The target is a bacterial HEPN domain-containing protein, and the sequence used may represent just one domain of it. The site is a largely helical surface mixing charged and hydrophobic side chains. The binder is a 124-residue nanobody, numbered sequentially rather than by an antibody scheme.

Target sequence: MTEEVAALVKYRLQAAQDSLEEAELLLKEEKYRGAMNRVYYSMFYATLALLATRQLSAAKHSGVMSLFHKEFVKAGVFPKEVAKFLTIAFDLRTKSDYKDVMAPAKERVEELLGDAKVFVAKSREVAEELLTMRNVDNSSSGLESTGLIRGFTL

Starting nanobody: QVQLVESGGGLVQAGGSLRLSCAASGRTFIKNVMGWFRQAPGKEREFVAAIARIVGLAYYADSVKGRFTISRDNAKNTVYLQMNSLKPEDTAVYYCAAIQYKFGEDYDELIEYWGQGTQVTVSS

Folding the sequences together gives this model.
Amino acid sequence: MTEEVAALVKYRLQAAQDSLEEAELLLKEEKYRGAMNRVYYSMFYATLALLATRQLSAAKHSGVMSLFHKEFVKAGVFPKEVAKFLTIAFDLRTKSDYKDVMAPAKERVEELLGDAKVFVAKSREVAEELLTMRNVDNSSSGLESTGLIRGFTL
Amino acid sequence: QVQLVESGGGLVQAGGSLRLSCAASGRTFIKNVMGWFRQAPGKEREFVAAIARIVGLAYYADSVKGRFTISRDNAKNTVYLQMNSLKPEDTAVYYCAAIQYKFGEDYDELIEYWGQGTQVTVSS
């Protein structure tokens, strides 16, 4: 049970990292629209990893945003100044979905890729700490407990 | 290499207070979680309290909530356990721990560093 949560978190963080690497390659190939898409998904997958530490999910991207902001940002678990990078990328994706949009400039892609790297790194740190807390809160089952971290996520 | 040194244990009357300290040495003050555990004779080690660095929250076993307070001083690489309203059932060896869960390529690691322990004895 705890191992299943950790495996899902790890899988989603790996998907986030793969998306960053794809964005880097697409940027080198001057495929700016594609690179920006991978920038967004890198942060989206990292957010899904964070939600998995709390066994939270949503069917829509906007639902994922709402849960992330409520359970991580408002709760003080994830820094607001880093969380805004996801918001910016989500807003840009939403605009692209609704109308014809020119490919983003190279400099804009480089900026958001840098922001996404910060977001993904912070998400890994927070996820590892939350899984650590799960392992220390084991009053009835030992250090490798399957229970959720008390007082924070439970 | 991380070493943890507990201090502040001793003998105290029921209803009294003690403050335990755990100083971490070496280059890595564990950046994730510091905690206190205790073990009474003939019993399994049990969780007492933990404090996260990044998340900034503290967690307590039900048996110590409202009586014990964990805190950390990052500048001194030290974690504290303030124990108030002590009871005879709090008698145990108290261990400081530094714990980090890390994702790995092949397998994940649970990295644990433990202090030597400090005796706390609460007399009636």

At the start, CDR2 lies near target E129 and M133, CDR3 reaches target K10 and the stretch from E128 to V136, and the framework meets target V136. All structures and binding changes here are computed, with each verdict reflecting how a model rates the predicted interface rather than any measurement. Each candidate is made from, and compared with, the best design so far, called the incumbent.

What does I99F/Y101E/D108P do in CDR3? Predicted affinity decreases sharply. In the incumbent, I99 rests on target T132 and V136, Y101 lies against target L131 and T132, and D108 forms a salt bridge with target K10. The candidate has no reliable pose. Extra bulk, a charge beside a leucine or a stiffened backbone could each be responsible.

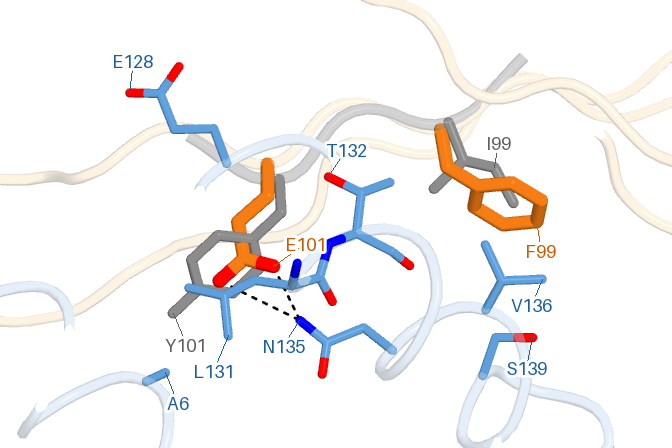
Y101E and I99F near target L131, T132 and V136, with old side chains in gray, new ones in orange and target residues in blue. The close-ups each come from a single predicted structure, whose polar contacts are dashed; some don't hold up in repeat predictions, and the text doesn't count them.

How does N32S in CDR1 fare? Predicted affinity is essentially unchanged, and the incumbent stays. The pose shifts, but neither asparagine nor the smaller serine makes a steady contact with the target.

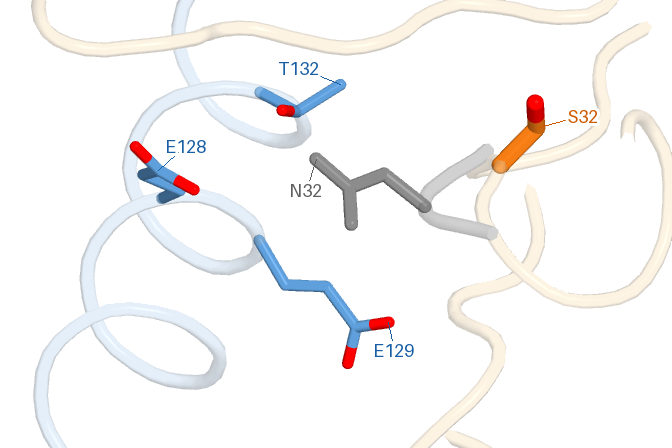
N32S with target E128, E129 and T132.

What happens with F103W in CDR3? The calculation disfavors it. F103 sits among target V9, K10, L13, E128 and L131, with a backbone hydrogen bond to E128. Tryptophan yields no dependable pose, so the larger ring may be hard to accommodate with the rest of the loop as it stands.

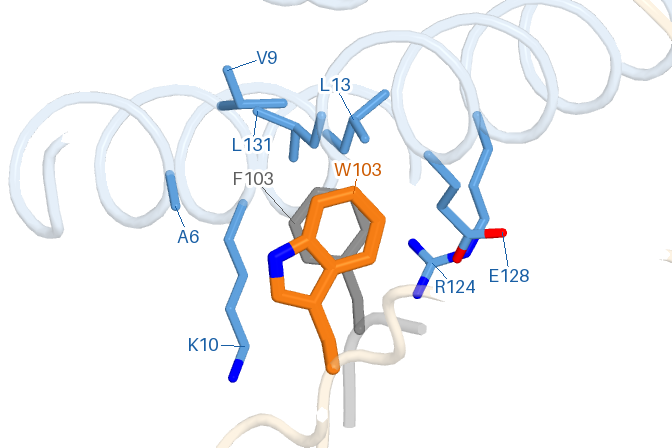
F103W among target V9, K10, L13, E128 and L131.

What about E112F, also in CDR3? This mutation is expected to enhance affinity, and the candidate becomes the incumbent. The glutamate had no lasting target contact, whereas phenylalanine lies against target S139 and G147.

The pose shifts too. Binder F47 gains target D137, Y101 gains target N135 and L110 gains target T132, while F103 gives up target V9 and its backbone bond to target E128. The benefit may come from the ring's own packing or from this wider rearrangement.

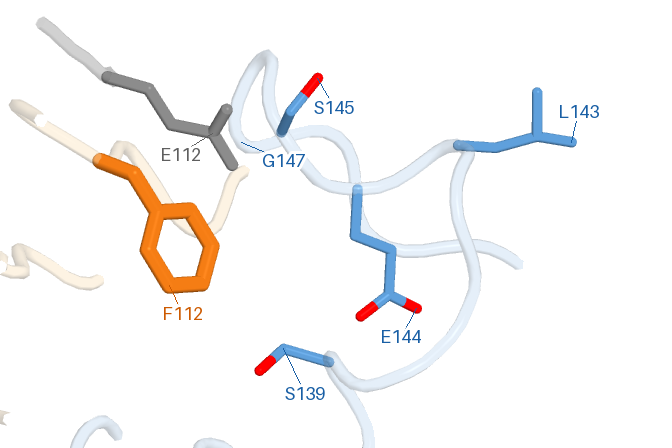
E112F beside target S139 and G147.

How does F103E/E109S/L110H/F112H compare? It is strongly disfavored by the calculation, and no trustworthy pose emerges. E109 only grazed the target, but F103 lay against target L13 and L131, L110 against target T132, N135 and I149, and F112 against target S139 and G147. Making these hydrophobic positions more polar plausibly undermines packing, though the mutations cannot be judged separately.

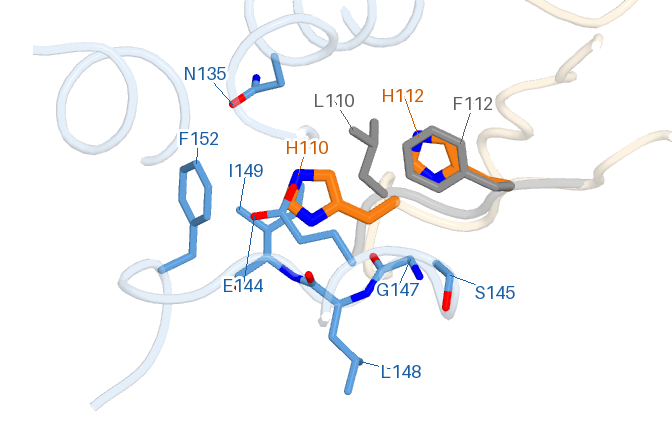
L110H and F112H, laid onto the earlier design's pose, near target N135, G147 and I149.

What is the effect of V33A/I54L/F112M, which spans all the CDRs? It is expected to reduce affinity greatly. V33 covered target E129, T132 and M133, I54 met target V126 and E129, and F112 met target S139 and G147. The new side chains remain nonpolar, yet the model cannot place the candidate with confidence, suggesting that size and shape matter somewhere in this set.

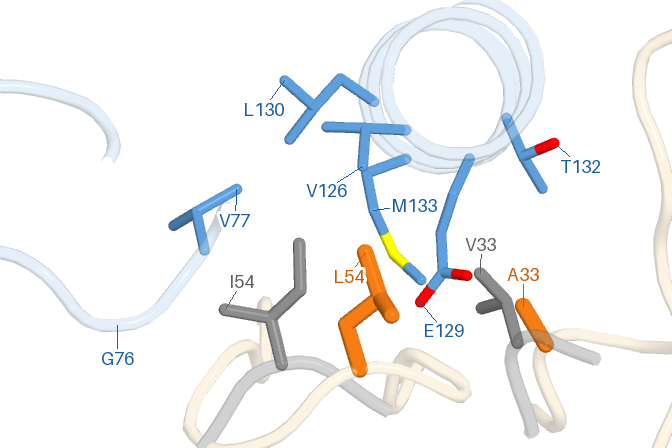
I54L and V33A near target V126, E129, T132 and M133.

What follows from L110W in CDR3? Predicted affinity decreases. Tryptophan keeps the leucine's contacts with target T132 and N135, but loses target I149 and the backbone hydrogen bond to target G147. Binder F103 regains target V9, while Y101 leaves target N135. The bulkier ring probably disturbs how the loop lies against the target.

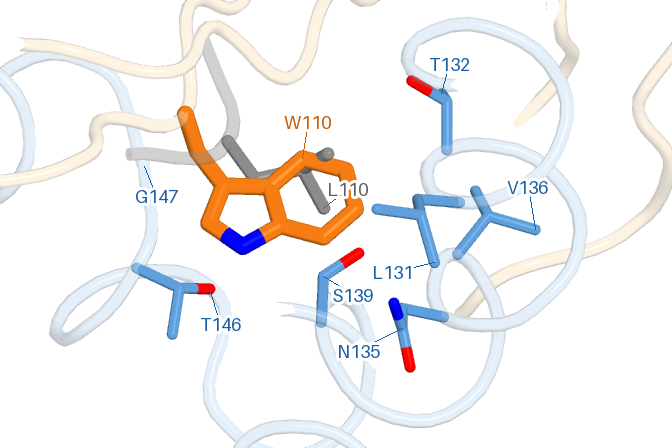
L110W beside target T132, N135 and G147.

How does N32S behave now that F112 is present? The calculation is again indifferent, so the mutation is not kept. Neither side chain engages the target consistently, leaving little to gain or lose in this background.

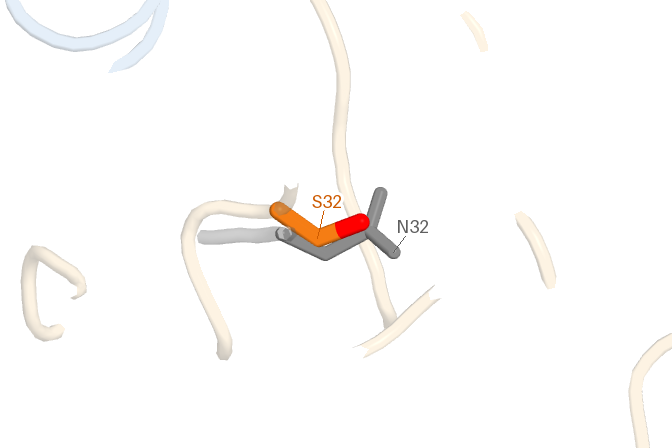
N32S, with no target residue close enough to be drawn.

What does G56P/Y101L/F103W/D108F do? Predicted affinity increases, making this the new incumbent. In CDR2, P56 touches target G76, where glycine had no steady partner. In CDR3, L101 meets target E128 and L131, giving up the tyrosine's contacts with target T132, N135 and I149. W103 trades target L13 for V9, keeps K10, E128 and L131, and hydrogen-bonds to E128. F108 exchanges the salt bridge to target K10 and a backbone bond to target I149 for packing on target A6, L131 and N135.

Elsewhere, the backbones of binder V55 and E105 gain hydrogen bonds to target E129 and K10, respectively. F103W was disfavored alone, so its neighbors seem to matter: perhaps the smaller L101 leaves room for the ring. No single mutation can be credited.

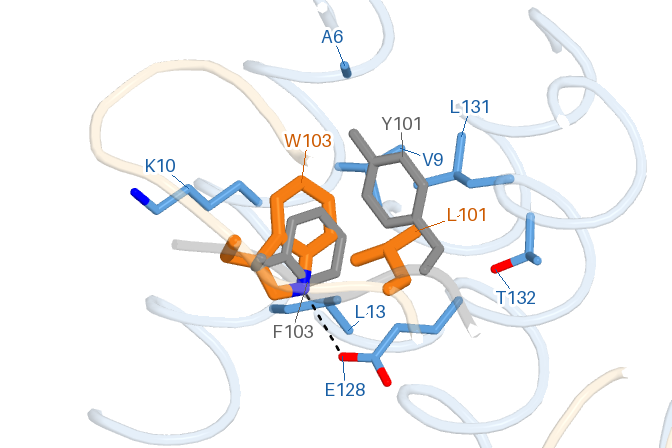
F103W and Y101L near target V9, K10, E128 and L131.

How is Y59W/I99N/E109I rated? Predicted affinity decreases by a wide margin, and the pose becomes uncertain. Y59 in CDR2 rested on target D137, I99 on target T132 and V136, and E109 only brushed target I149. Polar asparagine may be a poor partner for that valine. Both changes at binder position 99 have accompanied large losses, but neither was tested alone.

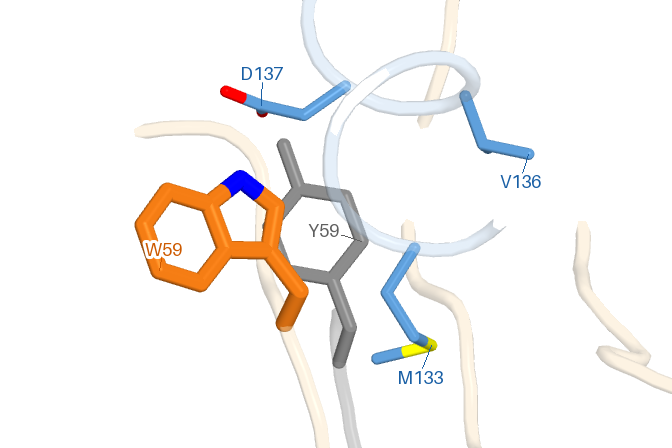
Y59W near target M133, V136 and D137.

What comes of G104F in CDR3? Little change in affinity is expected, and the incumbent stands. Position 104 hydrogen-bonds to target K10 through its backbone, which phenylalanine can do as well as glycine. The ring adds no steady packing of its own, although binder I111 picks up target L148.

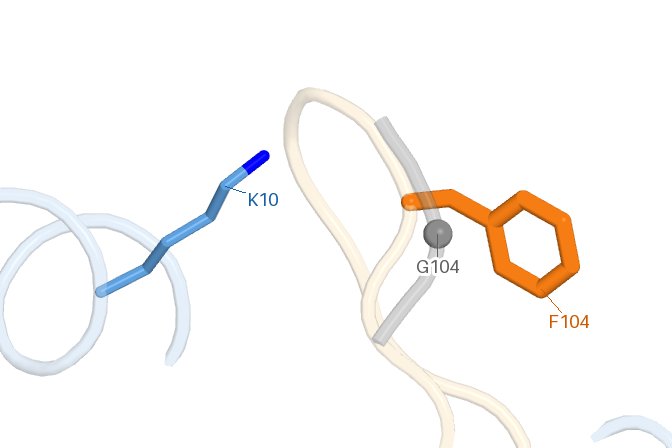
G104F beside target K10.

And I51M in CDR2? It is neither favored nor disfavored by the calculation, and is not adopted. Both side chains merely skim target M133, consistent with a peripheral role. Binder W103 gains packing on target A6 and loses it on target E128.

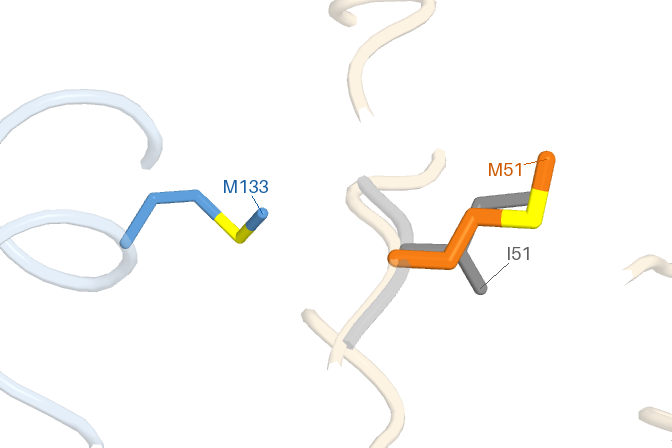
I51M beside target M133.

Where does R53K/V55I/F112D lead? It is expected to reduce affinity. K53 retains the backbone bond to target E129, and I55 keeps the valine's contacts while adding packing on target E129, which binder V33 loses. D112 leaves target S139 and forms a salt bridge with target R150. That ion pair may be a poor exchange for aromatic packing, though the CDR2 mutations could also contribute.

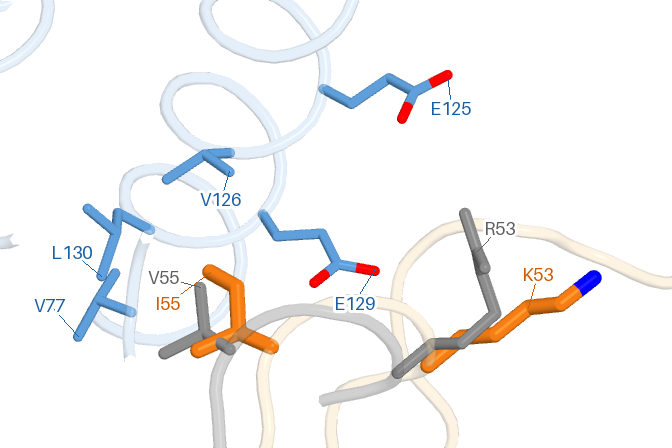
V55I and R53K near target V77, V126, E129 and L130.

What does A50S do in CDR2? Predicted affinity stays about level, so alanine remains. Serine is similarly small and still touches target M133. The pose shifts, bringing binder W103 against target A6 and binder L110 and F112 against target V136, but these added contacts bring no clear predicted gain.

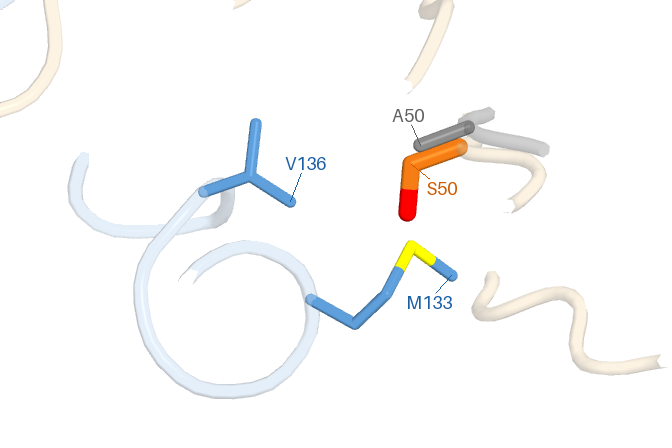
A50S near target M133 and V136.

How does R53K/I54T/D106S fare? The calculation favors it, and it replaces the incumbent. I54 packed against target E125 and E129. T54 hydrogen-bonds to both, keeps the backbone bond to E129 and reaches target K122. A hydroxyl plausibly suits these carboxylates better than a hydrocarbon does.

Meanwhile, K53 loses the arginine's backbone bond to target E129, and position 106 stays peripheral, now skimming target E3, A6 and A7. The pose shifts, and binder W103 gains target A6. T54 offers the clearest chemical explanation, but its effect is not isolated.

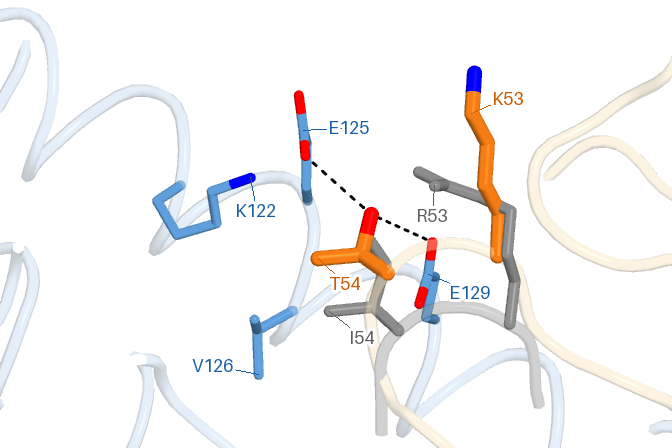
I54T and R53K near target K122, E125, V126 and E129.

What results from V55Y/A58L/F108Y? Predicted affinity decreases, and the incumbent is retained. V55 nestled against target V77, V126 and L130, with a backbone bond to target E129. Y55 only grazes target G76 and V77, suggesting it is too large for that spot. Position 58 remains marginal beside target M133.

Y108 gains hydrogen bonds to target N135 and, through its backbone, G151, but leaves target L131. Binder W103 also loses packing on target V9 and E128. The new contacts, including those from binder K53 and L57, apparently do not make up for these losses.

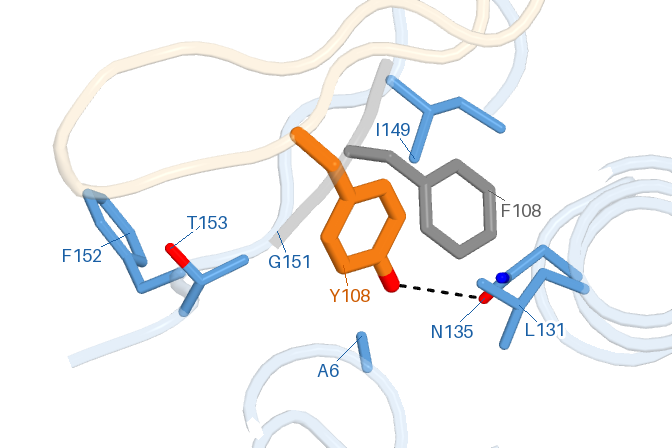
F108Y near target A6, L131, N135 and G151.

The best design overall carries R53K/I54T/G56P/Y101L/F103W/D106S/D108F/E112F. It is strongly favored over the starting nanobody by the calculation, although its predicted interface is only moderately confident.

Final nanobody: QVQLVESGGGLVQAGGSLRLSCAASGRTFIKNVMGWFRQAPGKEREFVAAIAKTVPLAYYADSVKGRFTISRDNAKNTVYLQMNSLKPEDTAVYYCAAIQLKWGESYFELIFYWGQGTQVTVSS

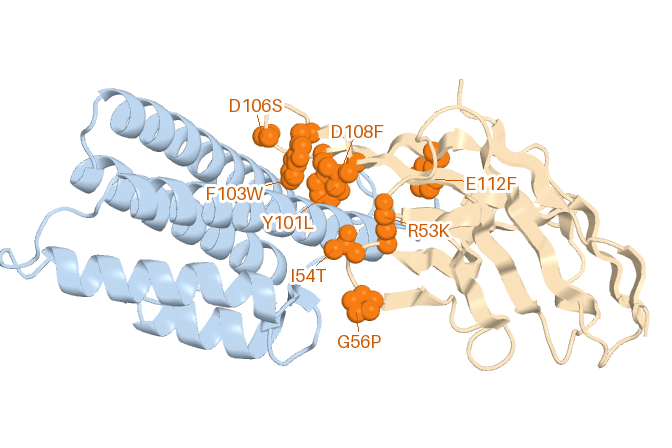
The whole final complex, with the target in pale blue, the binder in pale orange and side chains that differ from the start as orange spheres.

For this target, the predictions favor a hydrophobic CDR3: isoleucine at 99 against target T132 and V136, leucine at 110 against target T132, N135 and V136, and the combination of L101, W103 and F108 around target L131. The backbone at binder position 104 bonds to target K10 with either side chain tried. Phenylalanine is preferred to glutamate at binder position 112, although it has no steady contact in the final model.

Around target E125 and E129, the favored design offers hydrogen bonds, from binder T54 to both and from binder N32 and the V55 backbone to E129. Compact nonpolar side chains lie alongside: binder V55 against target V77, V126 and L130, and binder V33, A50 and A52 over target M133. Framework F47 covers target V136 and D137.

The predictions argue against tryptophan at binder position 110, and against W103 without its accompanying mutations. More tentatively, since these changes came in groups, they discourage a large ring at 55, replacing I99, and polar or charged side chains at CDR3's packing positions.